Researcher: The target is a nucleotidyltransferase from unclassified Bacteroidota.

Target sequence: MGIGRGNYQRHINHSSAKNSSPKFTNSNSIMKRDEIISIIKDYFTDKPVKSVYLFGSFARGEKYYNDVDVLVDFERGITLIDHAKFINDLAELIGEKVDIVPHSGLSSRIKPYVDAEKILIHER

Starting minibinder: MLEELKRLVRLGEAFLRVAYFAFKLNIVNPEELYEYVKEFAEEFYEEVKKIENKPEFTEEEKKQFKKVKNLYKKIQKYREYVYKKLEEEKNQ

Co-folded model of the target and the binder:
Amino acid sequence: MGIGRGNYQRHINHSSAKNSSPKFTNSNSIMKRDEIISIIKDYFTDKPVKSVYLFGSFARGEKYYNDVDVLVDFERGITLIDHAKFINDLAELIGEKVDIVPHSGLSSRIKPYVDAEKILIHER
Amino acid sequence: MLEELKRLVRLGEAFLRVAYFAFKLNIVNPEELYEYVKEFAEEFYEEVKKIENKPEFTEEEKKQFKKVKNLYKKIQKYREYVYKKLEEEKNQ
């Protein structure tokens, strides 16, 4: 929001390092969506997770969304403290509210809806 | 300093949310939950201690530090709540 975007080159125009483009435009930019996806994918590359999906309004490409919703299949040994740190780290990296739902926390009521729309972005 | 305070606020809020839903959805049992909440509260307190003695905050830093202190109180209240749930379980 108030981060000094104007004092550095817009890394979006370098594209080859999309995860180094930390700012998002409010226009209908495909690069902004792609940048968020790249950041989340890169973040989880070195984490003990089996899979990462996006779901919800961001995944559907809606212009309005409250959170970026992430579905993660954690490996054993991930603590509640780790889970909170992942949320905190991603929110800082992408500048958006992030919600991480563990696969084990996906209720049978919402699972069909999530499964119908989820997008795989990372898999071990 | 301001970014560090904002990070602590965000982390504390994320933990309370994660812990609440993990318990509500039976992902963790009360004993596991208590140990996580205790551990997090202790770590969070240590971070608060490191910055508590700074002699001069900006006005925005003061605002964020107040949020940090309020979160610590909420975390301790949640720790007490979970402890009582463990005590209730033992008495059943």
């Amino acid at each position: 929001m108030g981060i000094g975007r104007g004092n550095y080159q817009r890394h979006i125009n370098h594209s080859s390092a999309k995860n180094s483009s930390p700012k998002f435009t409010n226009s209908n930019s495909i690069m902004k969506r792609d940048e968020i996806i790249s950041i989340i994918k890169d973040y989880f590359t070195d984490k003990p997770v089996k899979s990462v999906y996006l779901f919800g309004s961001f995944a559907r490409g809606e212009k309005y969304y409250n959170d970026v919703d992430v579905l993660v299949d954690f490996e054993r040994g991930i603590t509640l403290i780790d889970h909170a740190k992942f949320i905190n780290d991603l929110a800082e990296l992408i500048g958006e509210k992030v919600d991480i739902v563990p696969h084990s926390g996906l209720s049978s009521r919402i699972k069909p809806y999530v499964d119908a729309e989820k997008i795989l972005i990372h898999e071990r | 300093m301001l970014e560090e305070l904002k990070r602590l606020v965000r982390l504390g809020e994320a933990f309370l949310r994660v812990a609440y839903f993990a318990f509500k959805l039976n992902i963790v049992n009360p004993e596991e939950l208590y140990e996580y909440v205790k551990e997090f509260a202790e770590e969070f307190y240590e971070e608060v201690k490191k910055i508590e003695n700074k002699p001069e905050f900006t006005e925005e830093e003061k605002k964020q530090f107040k949020k940090v202190k309020n979160l610590y109180k909420k975390i301790q209240k949640y720790r007490e709540y979970v402890y009582k749930k463990l005590e209730e379980e033992k008495n059943q």

Modeller: All structures and binding changes here come from computer predictions, not measurements.

Researcher: The first round changes binder Phe40 to Asn. Phe40, in helix 2, rests against target Ile81. What happens?

Modeller: Predicted binding is much weaker, with no reliable placement of the binder. A small polar amide probably cannot cover Ile81 as the ring does.

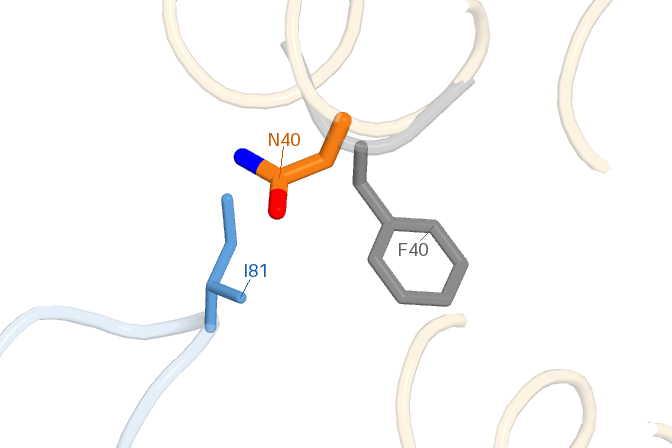
Phe40 to Asn near target Ile81, with the old side chain gray, the new one orange and target residues blue. The close-ups each come from a single predicted structure, whose polar contacts are dashed; the text goes by what most predictions agree on, which may be fewer bonds.

Researcher: Next come Arg7 to Tyr, Leu11 to Gln and Phe15 to His, in binder helix 1. Arg7 grazes target Asn88 and Glu92; Leu11 contacts Ala84, Lys85 and Asn88; Phe15 covers Leu80, Ile81 and Ala84.

Modeller: This variant is predicted to bind far worse. The binder shifts, Tyr7 and Gln11 only brush the target, and His15 keeps just Ala84. Burying polar groups may be costly, though no replacement can be singled out.

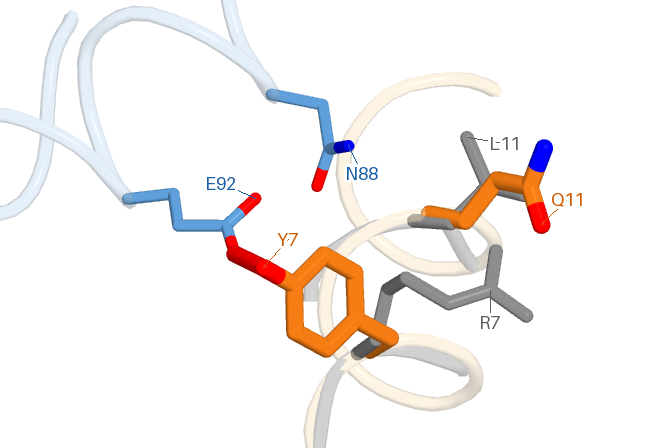
Arg7 to Tyr and Leu11 to Gln, with target Asn88 and Glu92.

Researcher: What about binder Arg10 to Gln, Arg17 to Glu and Leu33 to Val? Arg10 hydrogen-bonds to target Asn88 and pairs with Glu92. Arg17 skims Ile87, Val98 and Asp99, and Leu33 skims Leu80.

Modeller: Predicted binding is weaker. In a shifted pose, Val33 meets target Leu80, but Glu17 has no lasting contact and Gln10 loses both polar links. That loss plausibly contributes.

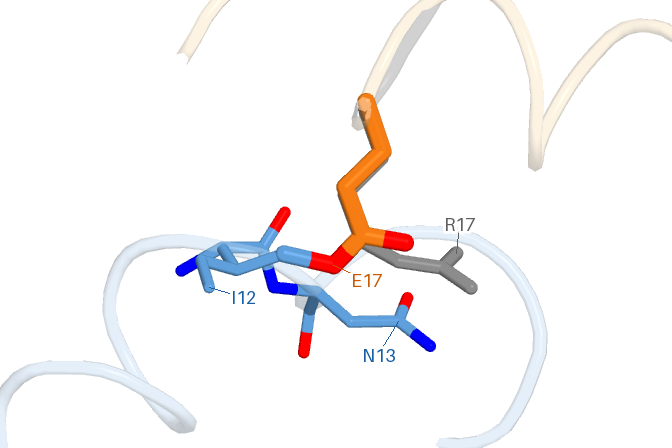
Arg17 to Glu, with target Ile12 and Asn13.

Researcher: Binder Val18 sits against target Leu80 and His83. How does Val18 to Leu fare?

Modeller: It is predicted to bind much worse. Leucine adds target Ala84 and Ile87, but binder Ala22 and Val28 come off Leu80. The site seems too tight for a larger side chain.

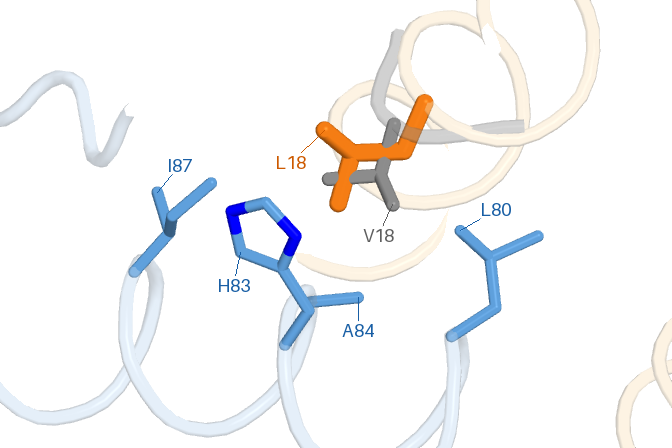
Val18 to Leu, with target Leu80, His83, Ala84 and Ile87.

Researcher: Take binder Phe15 to Tyr, Val18 to Arg and Ile27 to Arg. The first two share target Leu80, while Ile27, in a loop, brushes Pro102, Ser104 and Gly105.

Modeller: Predicted binding is far weaker, and the pose is uncertain. A hydroxyl and a bulky charge may both suit the nonpolar patch poorly.

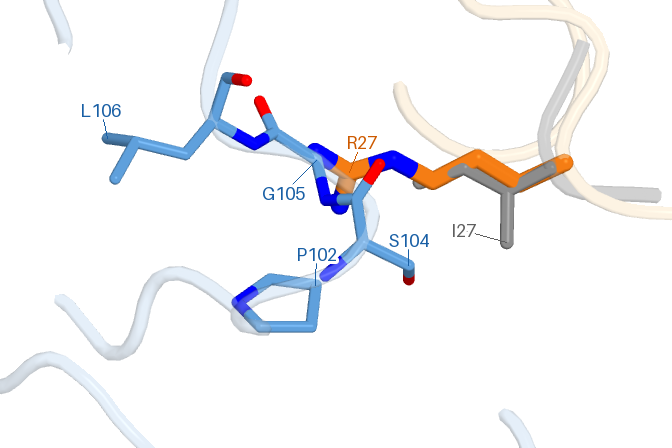
Ile27 to Arg, with target Pro102, Ser104, Gly105 and Leu106.

Researcher: And binder Glu3 to Arg? Glu3, early in helix 1, has no lasting target contact.

Modeller: Predicted binding is stronger, making this the current lead. Arg3 forms a salt bridge with target Glu92, and as the pose shifts, binder Arg10 reaches Ala91. Reversing the charge likely helps beside this acidic part of the target.

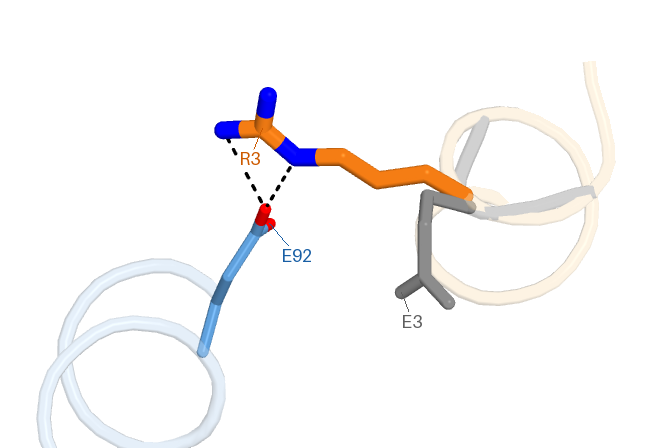
Glu3 to Arg, with target Glu92.

Researcher: With Arg3 kept, what about binder Leu11 to Lys? Leu11 lies against target Ala84, Lys85 and Asn88.

Modeller: That is predicted to bind far worse, with no dependable pose. It probably sacrifices snug nonpolar packing, and it puts a positive charge beside target Lys85.

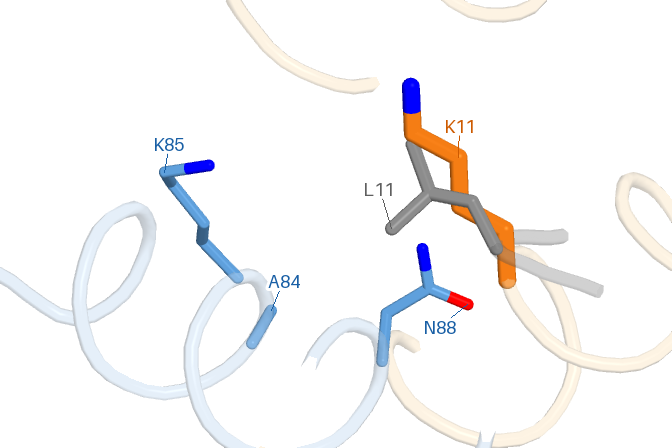
Leu11 to Lys, with target Ala84, Lys85 and Asn88.

Researcher: Consider binder Arg7 to His. In the current lead, Arg7 makes a backbone hydrogen bond with target Asn88 and salt bridges with Asp89 and Glu92.

Modeller: Predicted binding is much weaker. The binder moves, and His7 hydrogen-bonds to Asn88 but forms neither salt bridge. Arginine's reach and charge appear to matter.

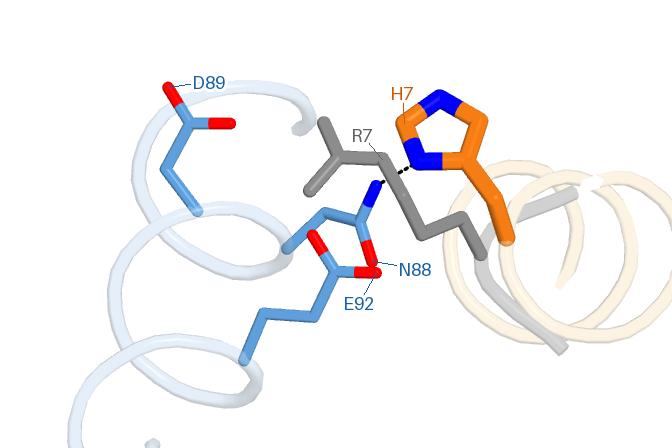
Arg7 to His, with target Asn88, Asp89 and Glu92.

Researcher: This round combines binder Arg10 to Pro, Arg17 to Phe and Val18 to Ile. Arg10 engages target Asn88, Ala91 and Glu92, Arg17 skims Ile87, and Val18 meets Leu80 and His83.

Modeller: The combination is predicted to bind much worse and has no trustworthy pose. Proline removes arginine's polar bonds and may distort helix 1, while isoleucine may crowd its site.

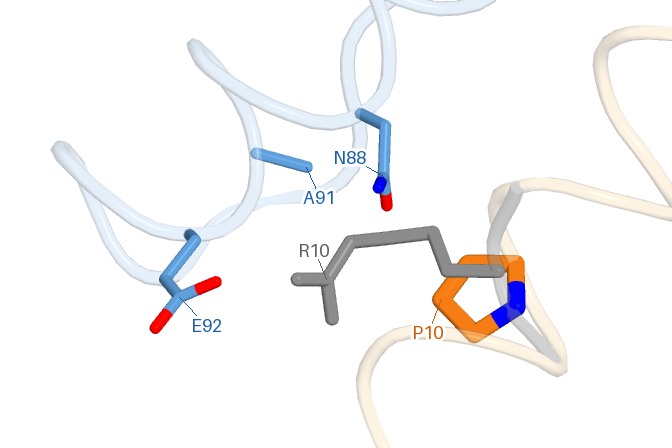
Arg10 to Pro, with target Asn88, Ala91 and Glu92.

Researcher: How about binder Arg17 to Asn, Leu25 to Asn and Val28 to Leu? Arg17 lightly touches target Ile87, Val98 and Asp99, Leu25 meets Gly105, and Val28 meets Leu80.

Modeller: Predicted binding is weaker. Leu28 keeps target Leu80, but Asn17 and Asn25 make little or no contact. Binder Phe21 gains target Pro102 and Gly105, while binder Ala22 loses Leu80. These mixed changes give no clear cause.

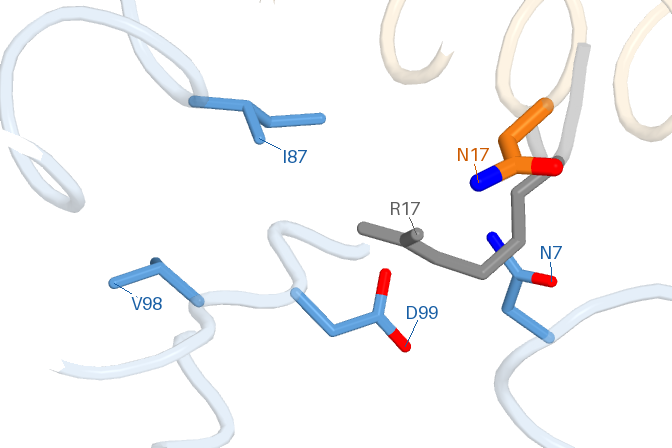
Arg17 to Asn, with target Asn7, Ile87, Val98 and Asp99.

Researcher: What does binder Leu11 to Ala do, where leucine contacts target Ala84, Lys85 and Asn88?

Modeller: It is predicted to bind far worse, without a reliable pose. Alanine adds no charge, so the leucine's nonpolar bulk itself seems necessary.

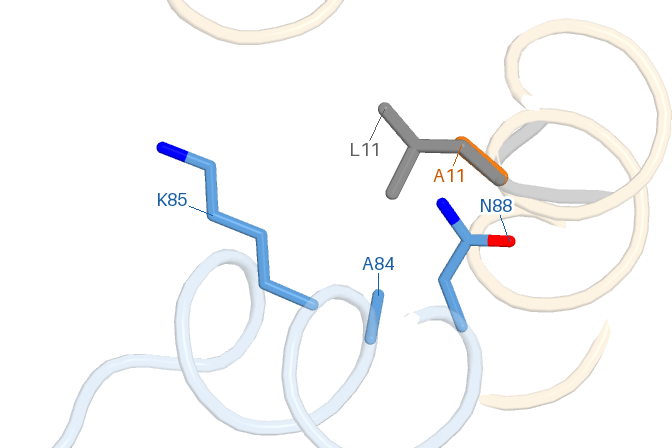
Leu11 to Ala, with target Ala84, Lys85 and Asn88.

Researcher: Now binder Arg3 to Gln, Arg10 to Trp and Ile27 to Glu. Both arginines pair with target Glu92, Arg10 also bonds to Asn88, and Ile27 grazes Ser104 and Gly105.

Modeller: Predicted binding is much weaker, and the placement is unresolved. Removing positive partners for Glu92 is a likely contributor.

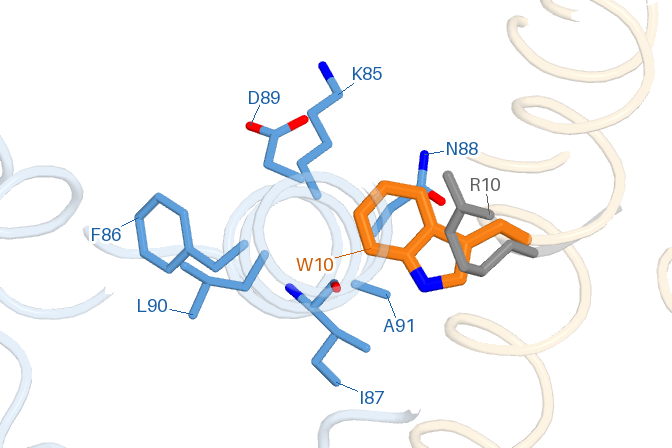
Arg10 to Trp, with target residues Lys85 through Ala91.

Researcher: Binder Glu39, in helix 2, leans on target Ile81. What about Glu39 to Tyr?

Modeller: The variant is predicted to bind worse. Tyr39 still touches Ile81, but the pose shifts and binder Leu11 loses target Lys85. The ring may nudge the binder out of position.

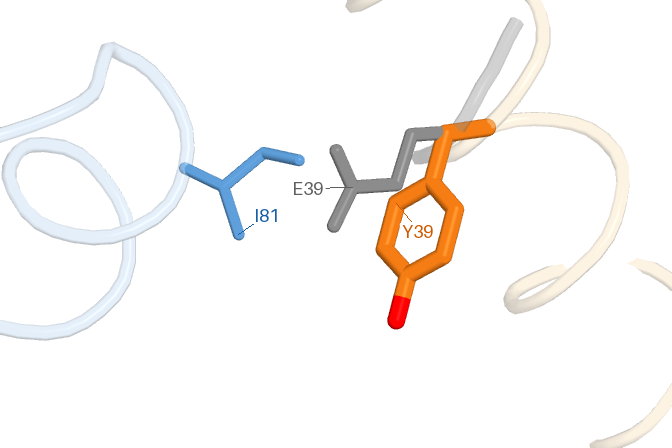
Glu39 to Tyr, with target Ile81.

Researcher: Take binder Arg7 to Asn, Leu11 to Ser and Ile27 to Phe. Arg7 pairs with target Asp89 and Glu92, Leu11 covers Ala84, Lys85 and Asn88, and Ile27 brushes Ser104 and Gly105.

Modeller: Predicted binding is far weaker, with no convincing pose. Losing either Arg7's charge or Leu11's bulk could explain it, judging by the single replacements.

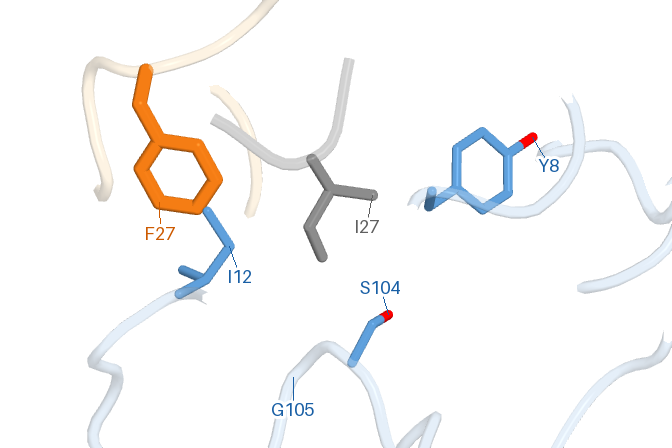
Ile27 to Phe, with target Tyr8, Ile12, Ser104 and Gly105.

Researcher: And binder Val18 to Tyr, Glu32 to Tyr and Glu43 to Tyr? Val18 meets target Leu80 and His83, Glu32 has no lasting contact, and Glu43 skims Ile81 and Lys85.

Modeller: Together they are predicted to bind much worse, leaving the pose in doubt. Crowding at position 18 would fit the leucine result, although the other tyrosines may contribute.

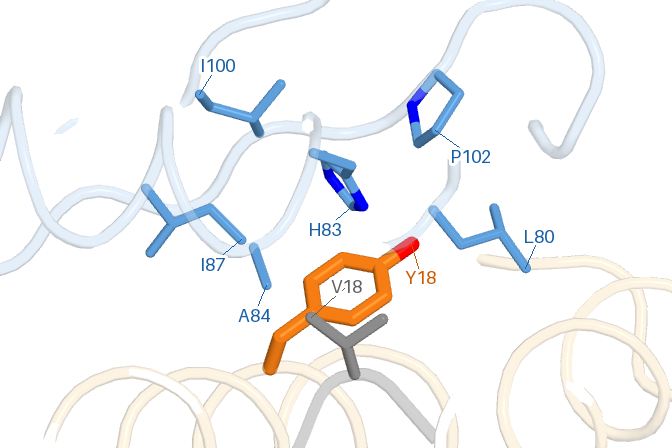
Val18 to Tyr, with target residues including Leu80, His83, Ala84 and Ile87.

Researcher: Next are binder Ala19 to Ile, Ile27 to Tyr and Glu32 to Pro. Ala19 grazes target Leu80, Ile27 grazes Ser104 and Gly105, and Glu32 holds no contact.

Modeller: Predicted binding is much weaker, and no reliable pose emerges. The old contacts are too slight to explain this; added bulk or a disturbed helix 2 might.

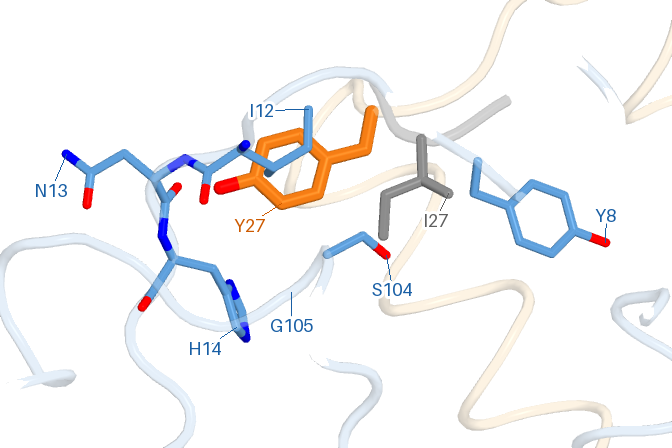
Ile27 to Tyr, with target residues including Tyr8, Ile12, Ser104 and Gly105.

Researcher: Binder Tyr36, in helix 2, rests on target Thr79 and Leu80. What follows from Tyr36 to Gly?

Modeller: Predicted binding is about the same, so the current lead stays. Gly36 only brushes target Ile81, and binder Ala22 loses Leu80. The ring apparently adds little despite its contacts.

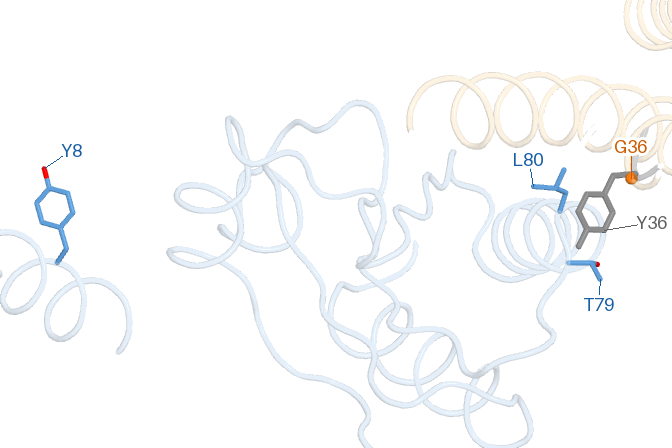
Tyr36 to Gly, with target Tyr8, Thr79 and Leu80.

Researcher: What about binder Ala14 to Ile, Ile27 to Leu and Thr58 to Asn? Ala14 meets target Ala84 and Ile87, Ile27 skims Ser104 and Gly105, and Thr58 has no lasting contact.

Modeller: This design is predicted to bind better and becomes the current lead. Ile14 adds target Asn88, Leu27 settles against Ser104 and Gly105, and Asn58 stays off the interface. Binder Arg10 loses its packing against target Ala91 and Glu92 but keeps the salt bridge. Fuller packing at 14 and 27 probably helps, though neither is tested alone.

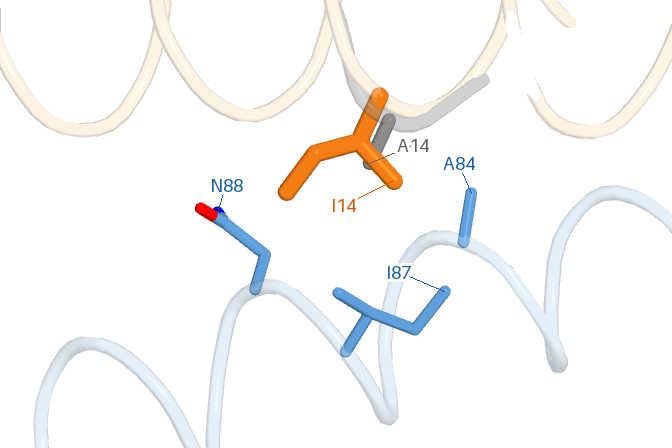
Ala14 to Ile, with target Ala84, Ile87 and Asn88.

Researcher: Which design is best overall?

Modeller: That one, carrying Glu3 to Arg, Ala14 to Ile, Ile27 to Leu and Thr58 to Asn. Its predicted binding is far stronger than the starting design's, and its interface is modelled with confidence.

Final sequence: MLRELKRLVRLGEIFLRVAYFAFKLNLVNPEELYEYVKEFAEEFYEEVKKIENKPEFNEEEKKQFKKVKNLYKKIQKYREYVYKKLEEEKNQ

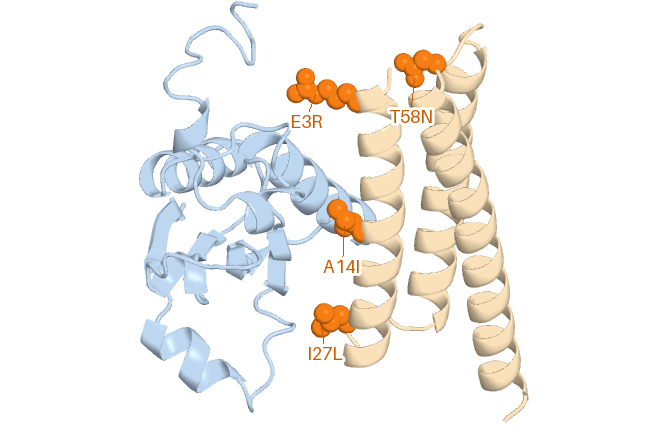
The final complex, with the target pale blue, the binder pale orange and changed side chains as orange spheres.

Researcher: So what does this target want from a binder?

Modeller: The predictions favor a fitted nonpolar face over target Leu80, Ile81, Ala84 and Ile87: leucine at binder position 11, phenylalanine at 15 and 40, and a compact valine at 18. Isoleucine at 14 and leucine at 27 appear useful together, while Tyr36 seems dispensable.

They also favor binder arginines at 3, 7 and 10, facing target Asn88, Asp89 and Glu92. Binder Glu39 is preferred to tyrosine, and Glu43 pairs with target Lys85 in the final model. They disfavor removing those arginines, shrinking Leu11, putting polar groups in the nonpolar face, and enlarging Val18, even when that adds contacts.